What does a binder meet when it settles on this target? Mostly a broad helical surface: greasy and aromatic side chains in the middle, charged ones around them, and a loop at the edge that adds a positive charge and more aromatic rings. The target is S23 ribosomal protein, or perhaps one domain of it. Everything said here about structure and binding is computed; none of it has been measured.

The target's sequence: MVRDYRKLEVWRLSYILTIKLYKLTEKYPEHEQGNLISQIRRASTSIPLNIAEGTSRFTKKAYLQFLQYGYGSIRELQVLLELSKDLGYISRIDYEEIDEDIDKLSRKLFLFLKKVEKEKFFSF

The binder is a minibinder, two helices joined by a long, proline-rich loop. The starting sequence: DLEKAISKLLEEFFDKLDDLIDKARERYLAAHHGDGPPPPPPPGRGGADSADDPKLQAQFNKDLAAIIESFFERADEIVEASRAANQ

Computed backbone of the complex, before any changes:
């Protein structure tokens, strides 16, 4: 169960979020292609990657560290999307919808982190 | 459409990651055969639980970087094709 990251809700939400952000950033101006667009796409892709890599680790400490890296990518994404709204690249409605998705992921990943921290850890 | 294409690419990426992790484990077991200690954790992108074999770790890091680079290159192609179709 812990080893099959594809069954984790936090991985599935982050995977869906990555797809949504590829679509959302299509509407950004071309001059952001190597800047804000690239940063958002890389930060969003980082979240499911770090979750998946964490589940491959044998120690609780290592598992938690990769989940924390994923949490840090969520924080980076929150800043980049608020900037996108302030620069006028996305509507207030689109920002509020994606911000709600990110906030949900942030809360679930934090709770999952705390659950993993408290529970007995098994390798394999 | 863009969403389906990116979704398929992500599926392929995570399938490759799974294969890479499995191969890294197999390489480690082959290098540490016989009545040796229990198998170590699979290698990762560094950290406290990295494998004892620096060459295997370096190979895993190289292979991981390659599939990450390939993902973004192919994602850029998909996005460019989508933009051309919408003109």
């Amino acid at each position: 169960m812990v080893r099959d990251y594809r069954k984790l809700e936090v991985w599935r939400l982050s995977y869906i979020l990555t797809i949504k952000l590829y679509k959302l950033t299509e509407k950004y101006p071309e001059h952001e292609q190597g800047n804000l667009i690239s940063q958002i796409r890389r930060a969003s892709t980082s979240i499911p990657l770090n979750i998946a890599e964490g589940t491959s680790r044998f120690t609780k400490k290592a598992y938690l560290q990769f989940l924390q890296y994923g949490y840090g990518s969520i924080r980076e994404l929150q800043v980049l999307l608020e900037l996108s709204k302030d620069l006028g690249y996305i509507s207030r409605i689109d920002y509020e919808e994606i911000d709600e998705d990110i906030d949900k992921l942030s809360r679930k990943l934090f709770l999952f982190l705390k659950k993993v921290e408290k529970e007995k850890f098994f390798s394999f | 459409d863009l969403e389906k294409a990116i979704s398929k690419l992500l599926e392929e990426f995570f399938d490759k990651l799974d294969d890479l992790i499995d191969k890294a484990r197999e390489r480690y077991l082959a290098a540490h055969h016989g009545d040796g200690p229990p198998p170590p954790p699979p290698p990762g992108r560094g950290g406290a639980d990295s494998a004892d074999d620096p060459k295997l770790q370096a190979q895993f890091n190289k292979d991981l970087a390659a599939i990450i680079e390939s993902f973004f290159e192919r994602a850029d192609e998909i996005v460019e094709a989508s933009r051309a179709a919408n003109q």

Where do the two touch? The binder's first helix lies along the target's Tyr5, Arg6, Tyr15, Ile19 and Leu49, with Phe14 reaching the most residues. Its second helix covers Arg42, Thr45 and Tyr22, and its loop runs near Glu53, Arg57 and Phe58. In each round, one or two substitutions are made in the parent sequence, the best design so far. Try to guess each answer before reading on.

Start in the middle of the first helix. Does L10A reduce the binder's affinity for the target? Yes, predicted affinity falls sharply, and the parent sequence stays as it was. Leu10 rests against the target's Tyr15, Thr18 and Ile19. With Ala10 the model no longer settles on a trustworthy complex, so there are no new contacts to read. Alanine is much smaller, and probably leaves that greasy patch poorly filled.

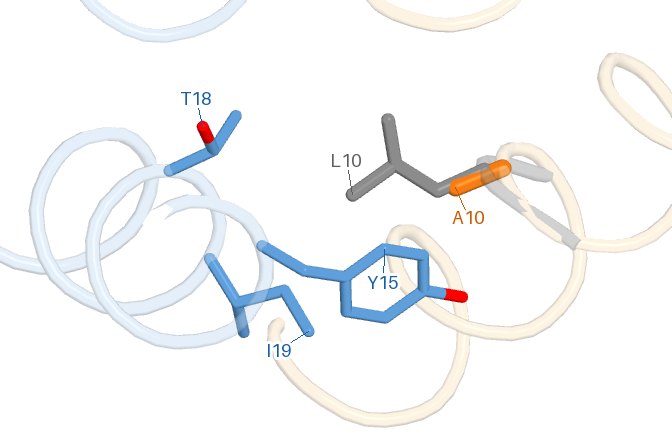
Close-up of L10A laid onto the earlier pose, with the old side chain gray, the new one orange, and the target's Tyr15, Thr18 and Ile19 blue. The close-ups each come from a single predicted structure, whose polar contacts are dashed; the text counts only contacts that most of the models share.

Now two substitutions together, one in the first helix and one in the loop. State whether D18V with R45N is favourable or unfavourable for binding. Unfavourable, by a large predicted margin; the pair is dropped. Asp18 hydrogen-bonds to the target's Tyr5 and forms a salt bridge with Arg6, while Arg45 lies against Glu53 and bonds to it through its backbone. Valine has no charge to offer Arg6, which may be part of the loss. The round cannot divide the blame, and the variant's own pose is too uncertain to help.

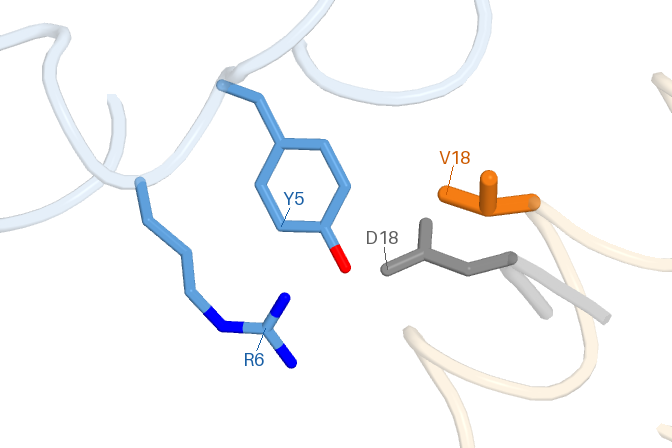
Close-up of D18V, with the target's Tyr5 and Arg6.

Move to the second helix. Is binding gained or reduced with F71S? Reduced, and the predicted drop is large, so Phe71 stays. Its ring sits against the target's Thr45. Serine is small and polar, and likely gives up most of that contact, although the model offers no reliable pose in which to check.

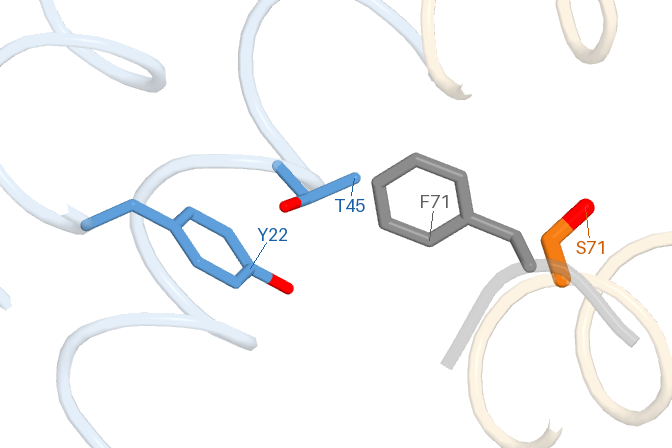
Close-up of F71S, with the target's Tyr22 and Thr45.

If greasy side chains matter, are bigger ones better? Does I6F with I68F, one substitution in each helix, reduce the binder's affinity for the target? Yes, by a wide predicted margin, and both isoleucines remain. Ile6 touches the target's Tyr22 and Ile68 touches Leu49. Phenylalanine is greasy too, but bulkier, and at one or both places it may not fit. Which of the two does the harm stays open, since the complex is again poorly defined.

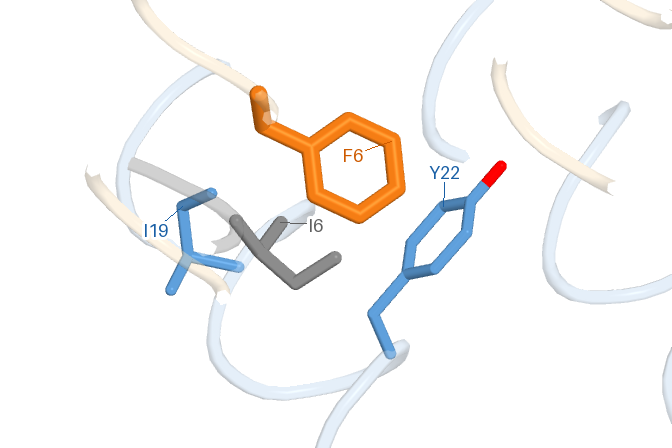
Close-up of I6F, with the target's Ile19 and Tyr22.

Back to the first helix, and a charge. State whether D15N is favourable or unfavourable for binding. Favourable, the prediction says, and Asn15 enters the parent sequence. Asp15 makes a salt bridge with the target's Arg6; Asn15 makes a hydrogen bond to the same residue. Losing a charge opposite an arginine would not usually be expected to help, and the contacts do not explain why it does here. They show only that a neutral polar side chain can keep hold of Arg6.

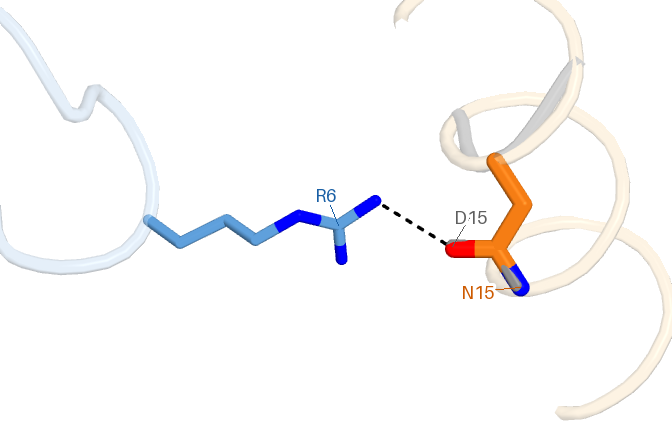
Close-up of D15N, with the target's Arg6.

What about the stretch of prolines in the loop? Is binding gained or reduced with P42H? Reduced, by prediction, and proline is kept. Pro42 holds the target's Arg57 through a backbone hydrogen bond, whereas His42 has no lasting contact. The whole pose shifts as well, and two salt bridges disappear: Arg45 with Glu53, and Asp49 with Arg57. The lost contacts probably account for some of the decline, though what moves the pose is not clear.

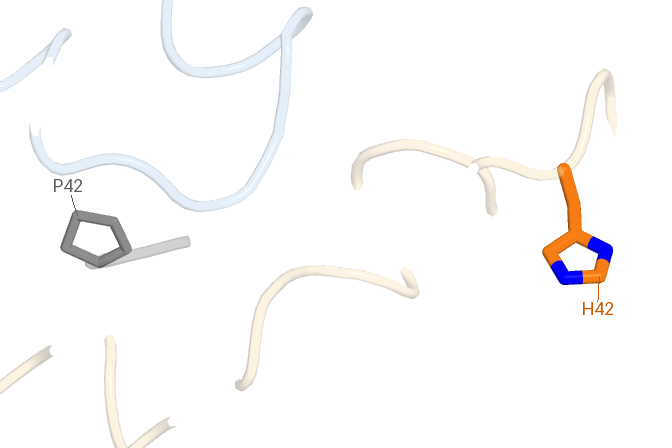
Close-up of P42H, with the old binder laid onto the new pose and no target residue near enough to be drawn.

Next, a single hydroxyl group at the start of the second helix. Does F60Y reduce the binder's affinity for the target? No, predicted affinity seems steady, and the parent sequence is unchanged. Phe60 only grazes the target's Glu53, and so does Tyr60. The added hydroxyl finds no partner in this pose, which fits the flat result.

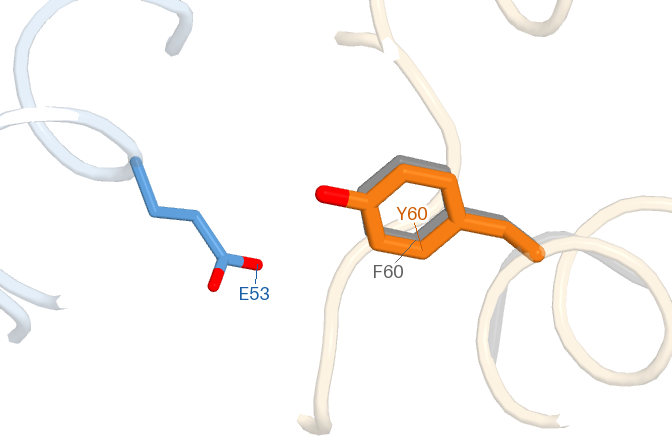
Close-up of F60Y, with the target's Glu53.

Two aromatic substitutions follow, both in the first helix. State whether L17F with Y28F is favourable or unfavourable for binding. Favourable, according to the prediction, and both are carried forward. Leu17 brushes the target's Leu49 and Ala52; Phe17 lies firmly against them and also reaches Tyr5 and Glu53. Position 28 has no steady contact before or after, and Asp49 loses its salt bridge with Arg57. The larger ring at 17 is a plausible source of the gain, but the two substitutions were never separated.

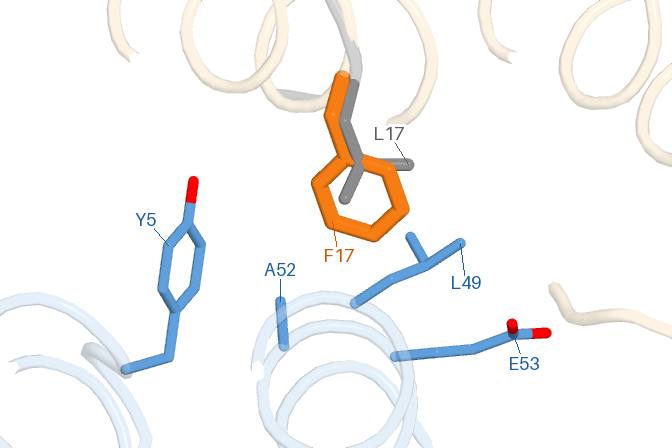
Close-up of L17F, with the target's Tyr5, Leu49, Ala52 and Glu53.

Can a charge on the second helix be removed without cost? Is binding gained or reduced with E69A? Neither; it is predicted to be unchanged, and Glu69 stays. Neither side chain holds the target, so a flat result is unsurprising. The salt bridge between Asp49 and the target's Arg57 returns, yet brings no visible benefit.

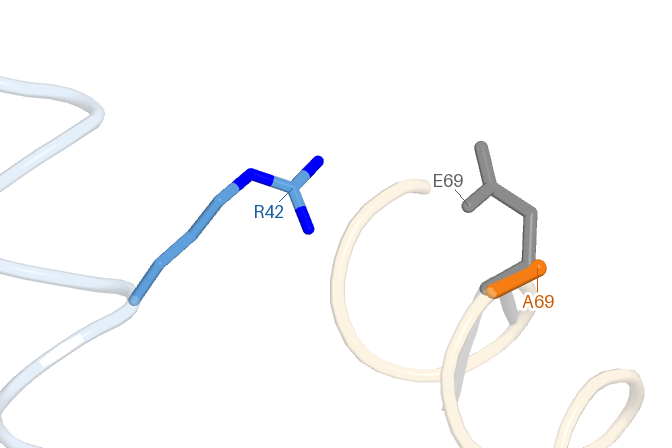
Close-up of E69A, with the target's Arg42.

Here is a familiar substitution on a new background, now that Asn15, Phe17 and Phe28 are in place. Does F60Y reduce the binder's affinity for the target this time? No, predicted affinity seems to increase, and Tyr60 joins the parent sequence. Phe60 again only skims Glu53, but Tyr60 now hydrogen-bonds to it. Asp49 also recovers its salt bridge with Arg57. The new hydrogen bond, absent when the same substitution was neutral, is a likely contributor.

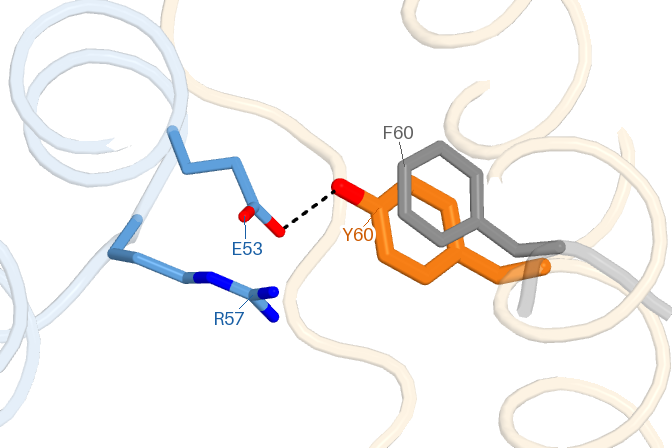
Close-up of F60Y in the newer parent sequence, with the target's Glu53 and Arg57.

If background matters there, does it matter in the loop? State whether P42H, tried again, is favourable or unfavourable for binding. Neither; it looks neutral in the prediction, and proline remains. Pro42 now lightly touches the target's Phe58, and His42 rests against it more fully. That extra contact between rings does not show up as stronger predicted binding. The earlier harm is absent too, so the effect of this substitution depends on its surroundings.

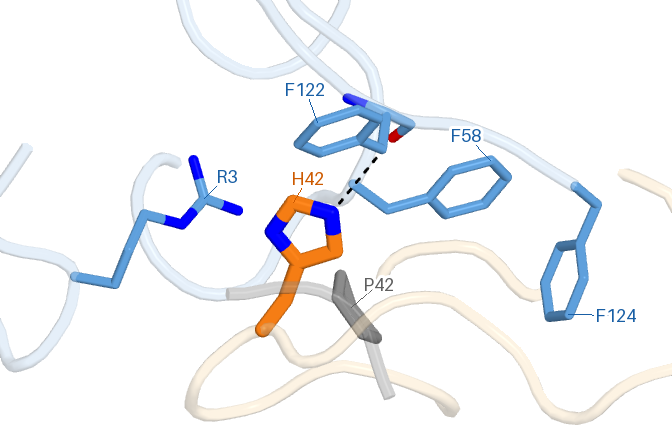
Close-up of P42H in the newer parent sequence, with the target's Arg3, Phe58, Phe122 and Phe124.

Consider a small residue on the first helix. Is binding gained or reduced with A24M? Reduced, by prediction, so Ala24 stays. Neither alanine nor methionine touches the target steadily. The one recorded loss is elsewhere: Phe14 gives up a backbone hydrogen bond to the target's Tyr5. How the longer side chain could cause that, the contacts do not say.

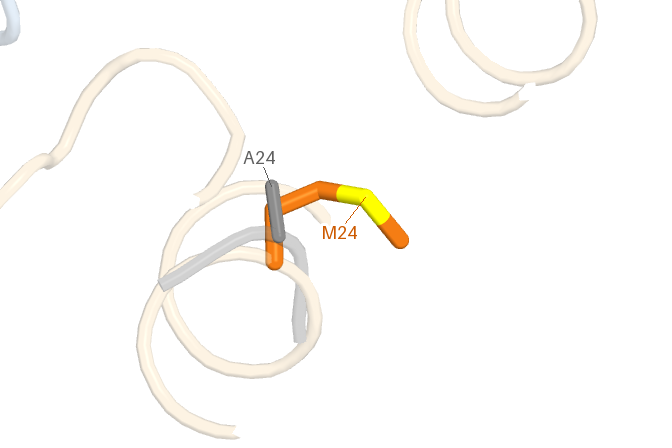
Close-up of A24M, with no target residue near enough to be drawn.

Serine failed at position 71, but what of a side chain that keeps the ring? Does F71Y reduce the binder's affinity for the target? Yes, predicted affinity seems to decrease, and phenylalanine is retained. Tyr71 still lies against Thr45, and Leu2 gains contact with Tyr22. Against that, Phe17 loses Leu49 and Asp49 loses its salt bridge with Arg57. The added hydroxyl may suit this spot less well than a plain greasy ring.

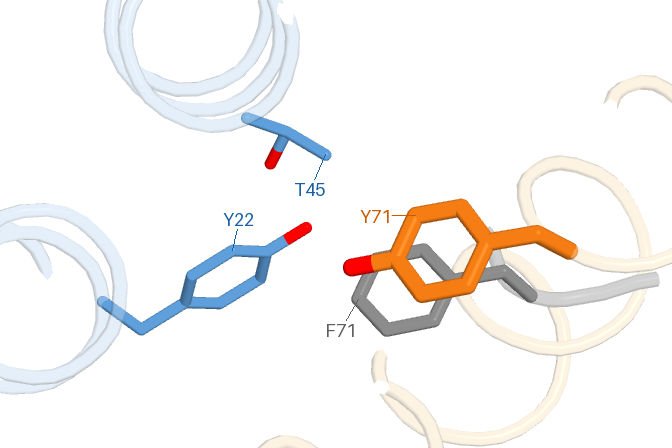
Close-up of F71Y, with the target's Tyr22 and Thr45.

Now reverse a charge in the loop. State whether R45E is favourable or unfavourable for binding. Neither; it is predicted to be neutral, and Arg45 stays. In this parent sequence Arg45 has no steady partner, and Glu45 merely grazes the target's Arg3. With so little contact on either side, a small effect makes sense, even though Tyr60 packs more closely on Glu53.

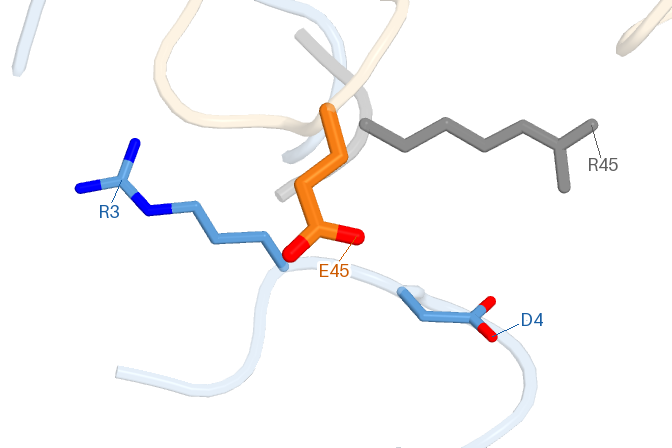
Close-up of R45E, with the target's Arg3 and Asp4.

Return to the first helix and another ring. Is binding gained or reduced with F13N? Reduced, with a large predicted loss, and Phe13 stays. It lies against the target's Leu49. Asparagine is smaller and polar, a probable mismatch for a greasy leucine, and the model cannot place this variant reliably.

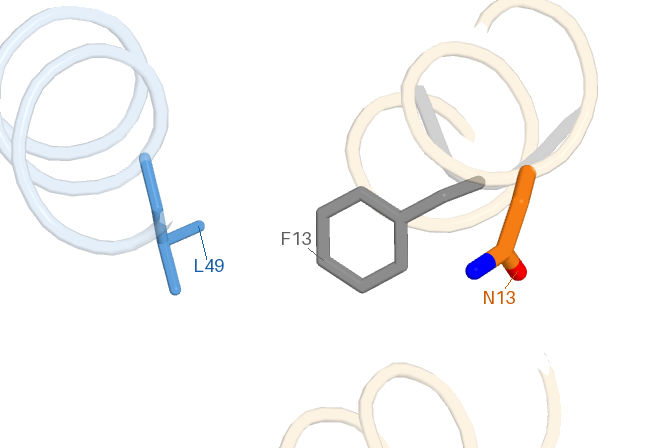
Close-up of F13N laid onto the earlier pose, with the target's Leu49.

One more proline in the loop. Does P43V reduce the binder's affinity for the target? No, predicted affinity seems steady, and the parent sequence stands. Pro43 has no lasting contact, while Val43 forms a backbone hydrogen bond to the target's Arg57. Why that added bond brings no gain, the contacts leave unexplained.

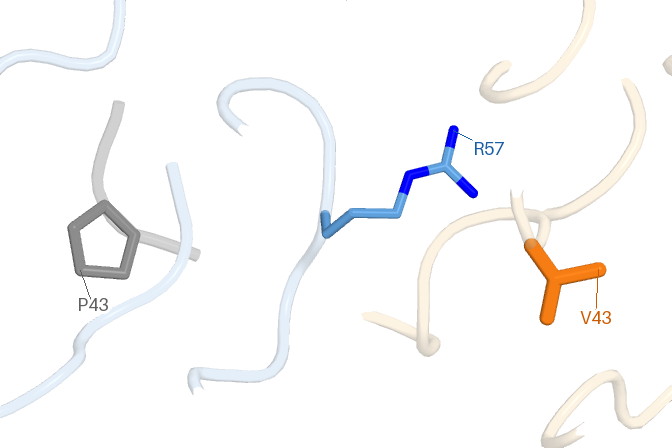
Close-up of P43V, with the old binder laid onto the new pose and the target's Arg57.

Which design stands at the end? The one carrying D15N, L17F, Y28F and F60Y, predicted to bind far better than the starting sequence: DLEKAISKLLEEFFNKFDDLIDKARERFLAAHHGDGPPPPPPPGRGGADSADDPKLQAQYNKDLAAIIESFFERADEIVEASRAANQ

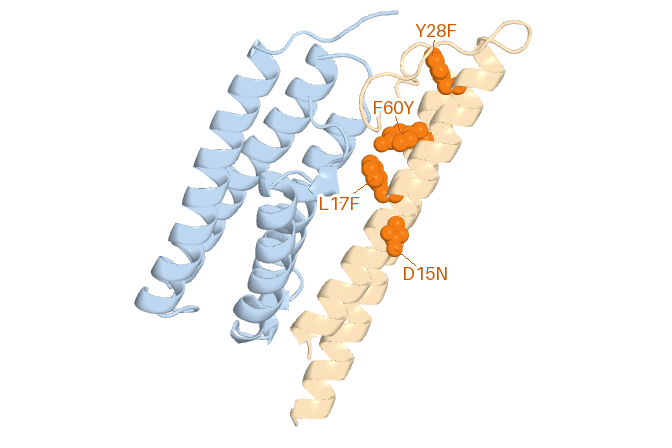
The whole final complex, with the target pale blue, the binder pale orange, and the side chains that differ from the start shown as orange spheres.

So what does this target want from a binder? The predictions favor greasy side chains of the right size along both helices: leucine at 10 against Tyr15, Thr18 and Ile19, and phenylalanine at 13 against Leu49 and at 71 against Thr45. Shrinking these, or making them polar, is best avoided; at 71 even tyrosine costs something. Phenylalanine at 17 looks useful across Tyr5, Leu49, Ala52 and Glu53, though it arrived together with Y28F. Enlarging Ile6 and Ile68 together is unwise, with the culprit unknown.

Near Arg6, asparagine at 15 is favored over aspartate. Keeping Asp18 seems prudent, though its loss was tested only alongside R45N. Tyrosine at 60 helps when it reaches Glu53. Ala24 is better left small, while position 69 tolerates the loss of its charge. In the loop, the later parent sequence accepts changes at 42, 43 and 45, but P42H was harmful earlier, so a loop substitution deserves a fresh test whenever its surroundings change.